# Fitting a minibinder to a Thiothrix endonuclease domain

A proline sits on a strand of our target, an endonuclease domain-containing protein from Thiothrix, offering a binder both a nonpolar ring and a backbone carbonyl. Around it lie hydrophobic patches and arginine-rich loops. The structures and binding outcomes here all come from computation, and none has been measured.

Target sequence: MHRDLARNLRKNMTTPEQQLWATLRKRQLDGYRFRRQTPLGRYIADFVCLEARLVIELDGNHHHNQQGYDHERNHWMQQQNFRVLRFWNYEIQRHPETIIQQIRQALHHQS

Starting binder, 94 residues: DEERRRRLRKLLKELARQLFKDSEEYYSKVRQLSPEEYNEVFEEYIEYLMEEDDEEDEDEDEDEDERELRRLRRIVRNLEKFIELLRRILRRRQ

Backbone model:
Amino acid sequence: MHRDLARNLRKNMTTPEQQLWATLRKRQLDGYRFRRQTPLGRYIADFVCLEARLVIELDGNHHHNQQGYDHERNHWMQQQNFRVLRFWNYEIQRHPETIIQQIRQALHHQS
Amino acid sequence: DEERRRRLRKLLKELARQLFKDSEEYYSKVRQLSPEEYNEVFEEYIEYLMEEDDEEDEDEDEDEDERELRRLRRIVRNLEKFIELLRRILRRRQ
């Protein structure tokens, strides 16, 4: 429960988070408005486009687990009609254009 | 000043923790009583977020400490709104 809150209360945005935000902010990606660090129910989304019901999550290098918490979180968001795209931090750094294209496809795949 | 901002950040983080805990309690009660009304509350909360101005202020070139304070205030404000909506449902059910 408090893992999202504790993570989002930390001061520092990681370099991959900064890189992604620089491309998402100010409606730069096809006119869609993204928000950072947005409470959605009992979770806090790293990035969200409310118009498209698209949540984007970045995972760090520490892979302590991806089990019940991440599954429960994604399941809840899907029940609220949100789609969740999850990327590793290294994917943002190494393949930024591929990541952006995936986000575009998700945005345009909305009804 | 820097020390005042540090104390304010600490207070906002603690408030956010308490509000998050409160929201879990209200969410649990509302969901048990009326899943349909919970969905209505969540949609109303989404509408509130979409109408929220100041997105451009979040993107301003501010120093990192000021940006962090605005982020924390936004989290607190949004949690307070969500709790307000949940409480409204509970008041209707008495």

Binder helix 1 lies against the target's N-terminal helix, while helices 2 and 3 meet at that proline, Pro39. An acidic loop joins those two helices. Each mutant is built on, and compared with, the best design so far: the reference.

## N78R

Checked in silico, N78R looks like an upgrade and becomes the reference. On binder helix 3, arginine keeps asparagine's contact with target Pro39, although it brings positive charge near target Arg33 and Arg35. The gain may come from the longer side chain or from the binder's loop, where Asp54 now pairs with target Arg27 and Glu56 meets target Arg35.

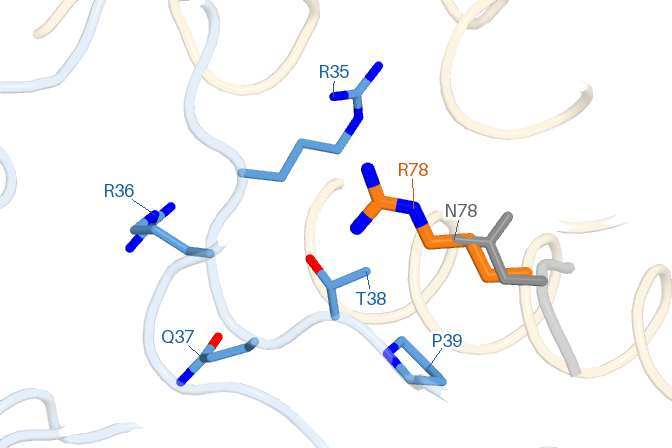
N78R near target Arg35 through Pro39, with the old side chain gray, the new one orange and target residues blue. Here and below, any dashes link polar atoms that lie close in one sampled model; a bond that most other predictions lack is treated as absent in the text.

## L49Q+R71N

This variant is predicted to associate far less readily than the reference. Leu49, on binder helix 2, rests against target Leu50 and hydrogen-bonds through its backbone to target Arg35; glutamine gives up both for a bond to Pro39's backbone. On helix 3, Asn71 loses arginine's bond to the backbone of target Asn8. Either loss could be responsible.

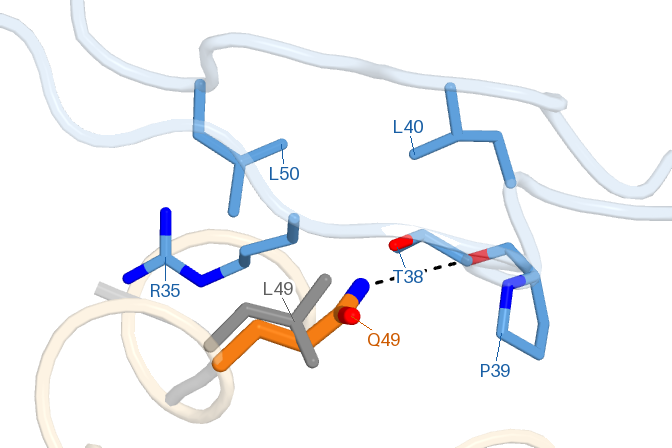
L49Q with target Arg35, Pro39 and Leu50.

## K21R+R78M

The predicted effect of K21R+R78M is negligible. Binder position 21 has no stable target contact with either side chain. Met78 still touches target Pro39 and removes the charge repulsion, but binder Glu56 loses its contacts, so the changes may cancel.

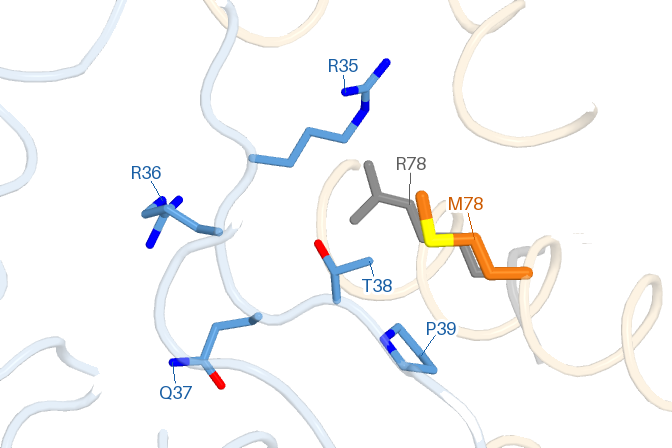
R78M beside target Arg35 through Pro39.

## R31S

R31S likely makes the binder neither tighter nor looser in the model. Neither arginine nor serine engages the target from this spot on helix 1, which probably explains the indifference.

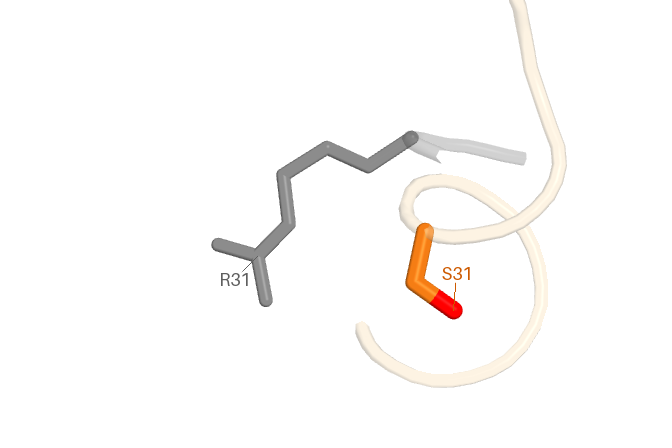
R31S, with the old binder overlaid on the new pose and no target residue close enough to draw.

## L72N

With L72N, predicted binding stays put. Leu72, on binder helix 3, only grazes target Leu9, so a polar replacement that makes no lasting contact seems to sacrifice little.

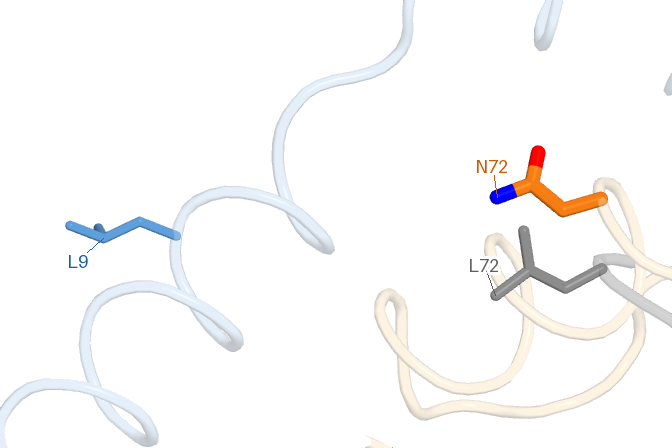
L72N near target Leu9.

## F20Q+E52Q

My reading of the prediction is that F20Q+E52Q weakens binding. Phe20, on binder helix 1, covers target His2, Leu5 and Arg42, and glutamine lets them go. In the loop, Gln52 keeps the backbone bond to target Arg33 but drops a negative charge. The pose shifts, and we cannot separate the two mutations' effects.

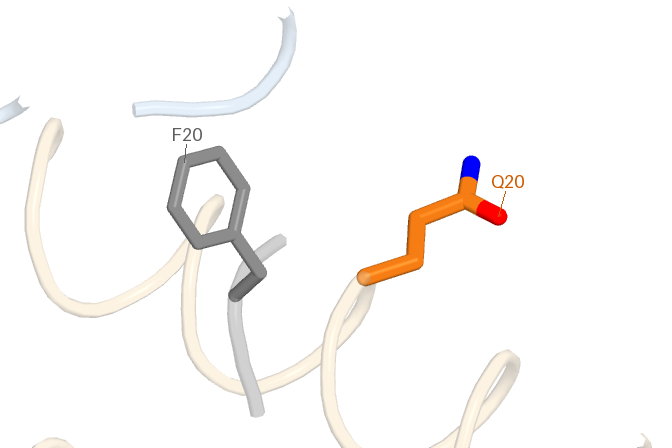
F20Q, with the old binder overlaid on the new pose and no target residue close enough to draw.

## D57K

In silico, D57K looks like a wash. Binder Asp57 lies against target Arg25 and Lys26, bonding to the latter's backbone, whereas lysine disengages. A new salt bridge from binder Glu55 to target Arg36 may compensate.

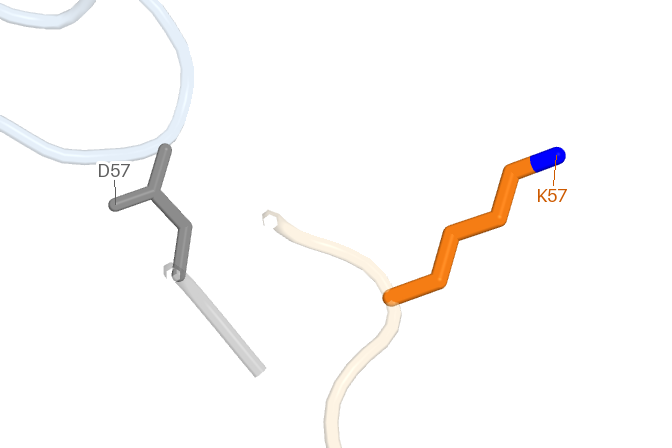
D57K, with the old binder overlaid on the new pose and no target residue close enough to draw.

## Y45R

The Y45R variant is expected to associate far less readily than the reference. Tyr45, on binder helix 2, nestles against target Pro39 and Leu40 and hydrogen-bonds to the proline's backbone. With arginine, no reliable bound arrangement emerges. A flexible, charged chain is probably a poor substitute for a ring that holds its hydroxyl in place.

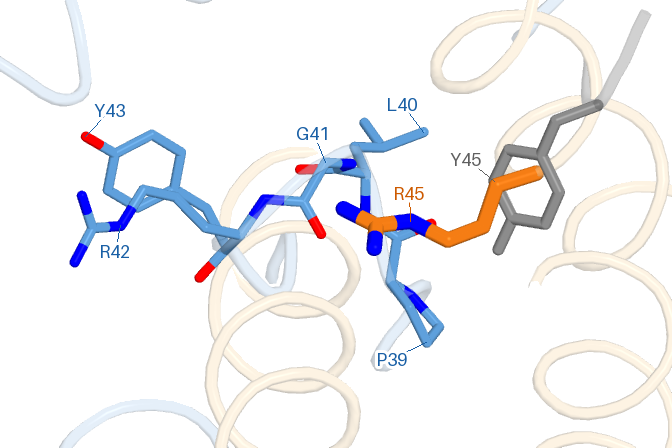
Y45R laid onto the earlier pose, near target Pro39, Leu40 and Arg42.

## D54Q+F82L

The computed verdict on D54Q+F82L is strongly unfavorable. Binder Asp54 forms salt bridges with target Arg27 and Arg33, which neutral glutamine cannot do. On helix 3, leucine loses the contact that binder Phe82 makes with target Gly41. The pose shifts and helix 1 sheds contacts, but neither mutation can be blamed individually.

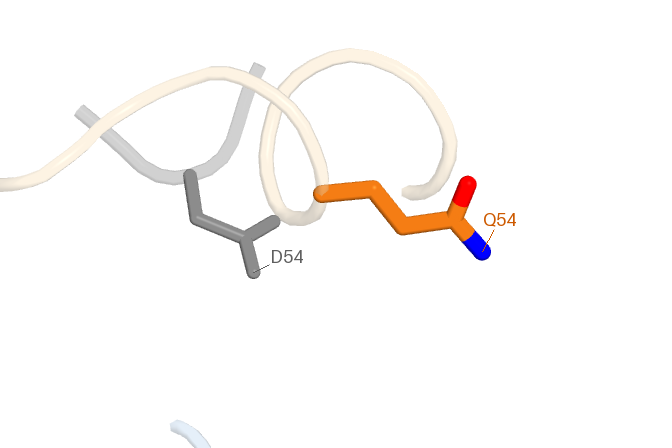
D54Q, with the old binder overlaid on the new pose and no target residue close enough to draw.

## E52R

E52R is predicted to make a much looser binder. Glu52's backbone bond to target Arg33 disappears, the new arginine merely brushes target Arg35, and the pose shifts. Repulsion from those target arginines is a plausible cause.

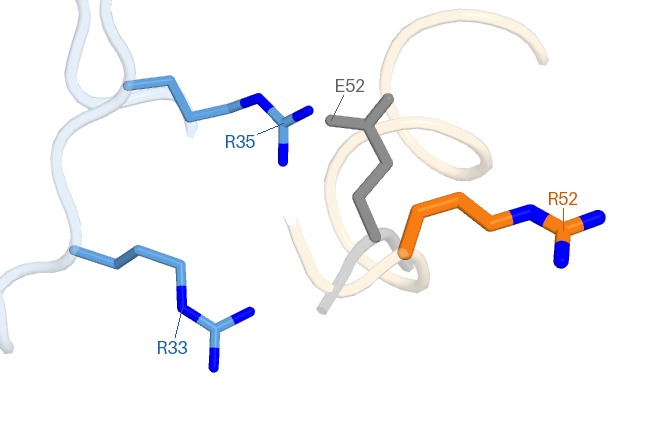
E52R beside target Arg33 and Arg35.

## R17Y+F42N

Modelled binding holds steady with R17Y+F42N. On binder helix 2, Phe42 fills a patch formed by target Leu40, Trp76, Gln80 and Phe82; asparagine reaches only Gln80, with which it hydrogen-bonds. On helix 1, Tyr17 extends arginine's contact with target Leu9 to Leu5 and Ala6. Better packing there may offset the loss.

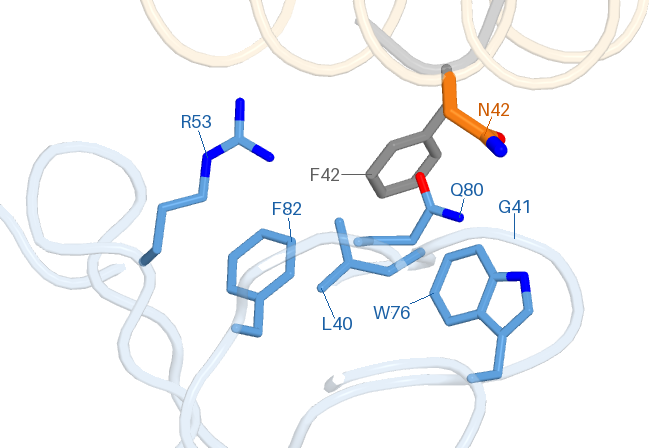
F42N with target Leu40, Trp76, Gln80 and Phe82.

## R78F

My read of the model is that R78F leaves binding unchanged. Phenylalanine keeps the contact with target Pro39, while the binder's loop exchanges Asp54's salt bridge to target Arg27 for one from Asp53 to target Arg35. Together with the methionine variant, this suggests size matters more than charge at position 78.

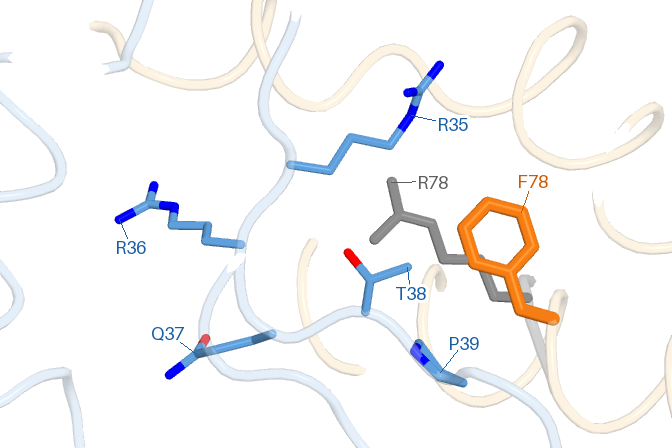
R78F beside target Arg35 through Pro39.

## E60S+L79Y

Checked computationally, E60S+L79Y looks like an improvement, and both mutations enter the reference. On binder helix 3, Leu79 touches target Pro39, while the larger tyrosine also reaches target Met1. Helix 1 gains contacts with target Leu5 and Leu9. In the loop, Ser60 gives up only glutamate's faint contact with target Arg25. The wider packing is an appealing explanation, though neither mutation is tested alone.

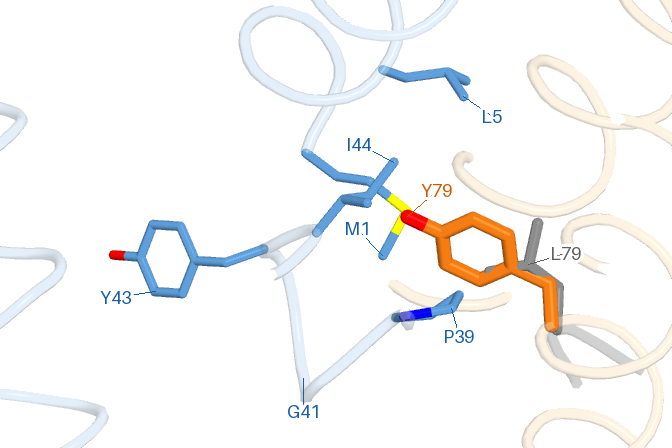
L79Y with target Met1, Leu5, Pro39 and Gly41.

## D57Y

The D57Y variant is predicted to associate less readily than the reference. Tyrosine loses aspartate's packing and hydrogen bonds with target Arg25 and Lys26, and binder Glu56 releases target Arg35. Lysine also disengages here without a penalty, so the lost contacts alone do not explain this result.

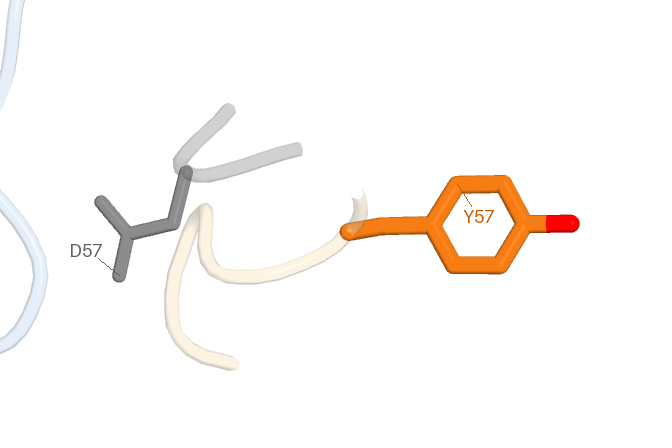
D57Y, with the old binder overlaid on the new pose and no target residue close enough to draw.

## F20A

F20A has essentially no predicted effect. Alanine abandons the ring's contacts with target His2, Leu5 and Leu9, while binder Ser23 settles against His2. In this reference, at least, the ring appears dispensable.

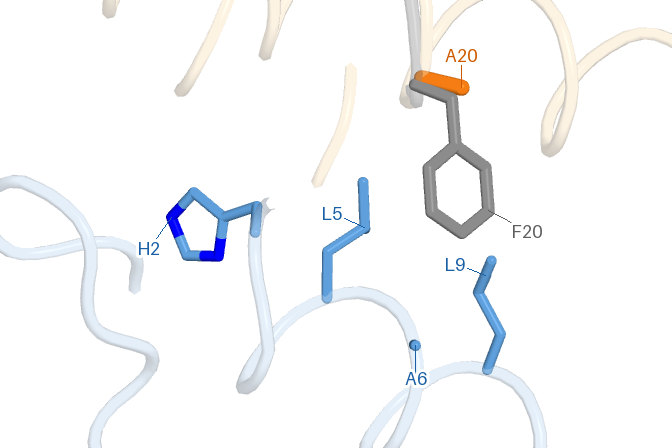
F20A near target His2, Leu5 and Leu9.

## Y45L

Y45L is expected to make a far looser binder, and the model finds no convincing way to seat it. Leucine remains hydrophobic, but lacks the ring and hydroxyl with which tyrosine engages target Pro39. Hydrophobicity alone seems insufficient.

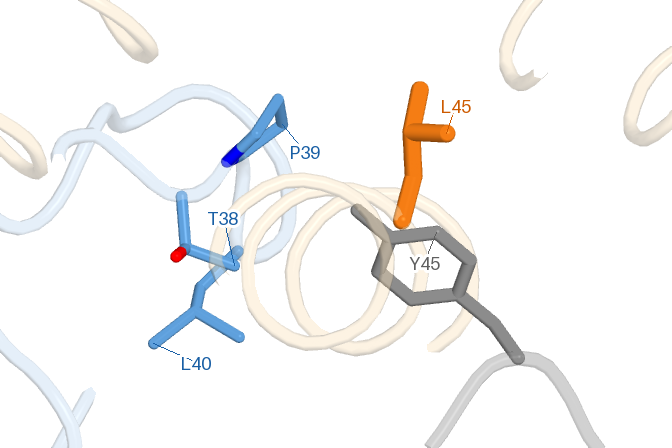
Y45L laid onto the earlier pose, near target Thr38, Pro39 and Leu40.

## D57E+E68H

Computed binding stays level with D57E+E68H. Binder Glu57 trades aspartate's hydrogen bonds for a salt bridge to target Lys26. On helix 3, histidine replaces glancing contacts with bonds to the backbones of target Leu9 and Arg10. Binder Glu56 meanwhile loses contacts, perhaps cancelling the gains.

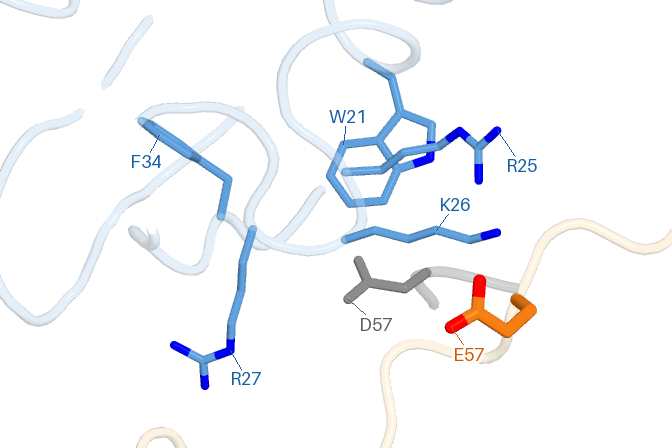
D57E near target Trp21, Arg25, Lys26 and Arg27.

## Y26Q+Y45F

I read the prediction for Y26Q+Y45F as a severe weakening. On binder helix 1, Gln26 loses tyrosine's hold on target Met1, Gly41 and Arg42. Phe45 still touches target Pro39 but has no hydroxyl to bond with its backbone, and the pose shifts. This fits a role for that hydroxyl, though Y26Q could also account for the drop.

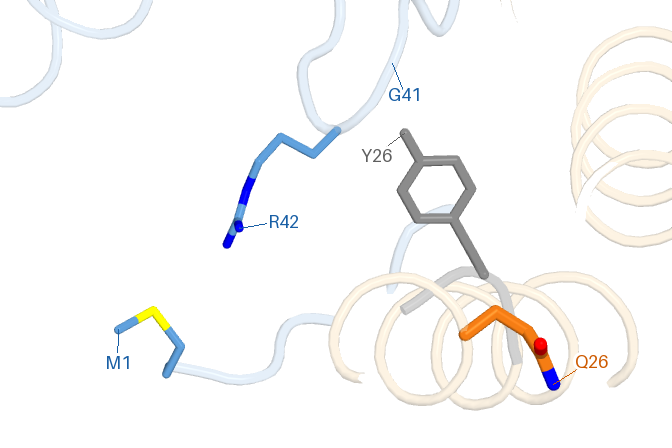
Y26Q with target Met1, Gly41 and Arg42.

## N39R+E56D

In silico, N39R+E56D comes out even. Binder Asn39, on helix 2, has only a marginal contact with target Gln80 to lose. In the loop, Asp56 preserves glutamate's charge, its contacts with target Trp21 and Arg35, and its hydrogen bonding to Arg36, so the shorter acid seems adequate.

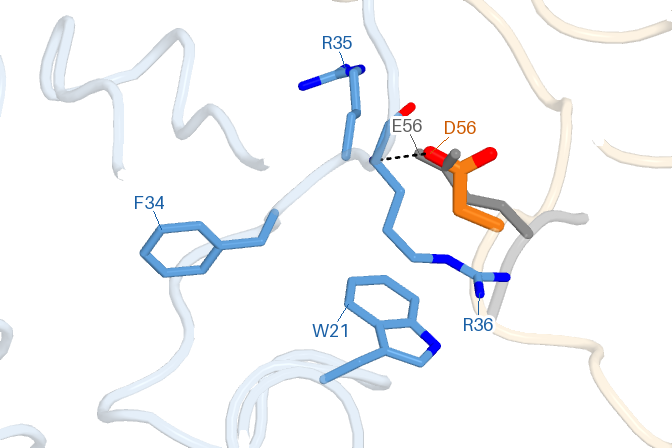
E56D with target Trp21, Arg35 and Arg36.

## What the target wants

The best design is N78R+E60S+L79Y. It is predicted to bind far better than the starting binder, with a confidently modelled interface.

Final sequence: DEERRRRLRKLLKELARQLFKDSEEYYSKVRQLSPEEYNEVFEEYIEYLMEEDDEEDEDSDEDEDERELRRLRRIVRRYEKFIELLRRILRRRQ

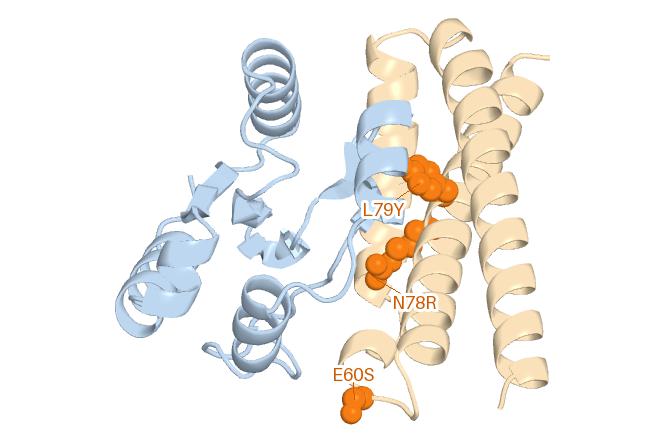
The final complex, with the target pale blue, the binder pale orange and side chains that differ from the start as orange spheres.

Above all, the predictions favor surrounding target Pro39. Binder position 45 prefers tyrosine, apparently for both ring and hydroxyl. Position 78 suits a large side chain, whether arginine, methionine or phenylalanine, and tyrosine at 79 bridges to target Met1, though its benefit is seen only alongside E60S.

They also favor an acidic binder loop against the target's arginines, with Glu52, Asp54 and either acid at 56. Asp54, like binder Tyr26, Leu49 and Arg71, is worth keeping, although the evidence for each comes from paired mutations. Binder positions 20, 31 and 72 look more forgiving. The changes to avoid, on these predictions, are replacing Tyr45, putting arginine at 52 and putting tyrosine at 57.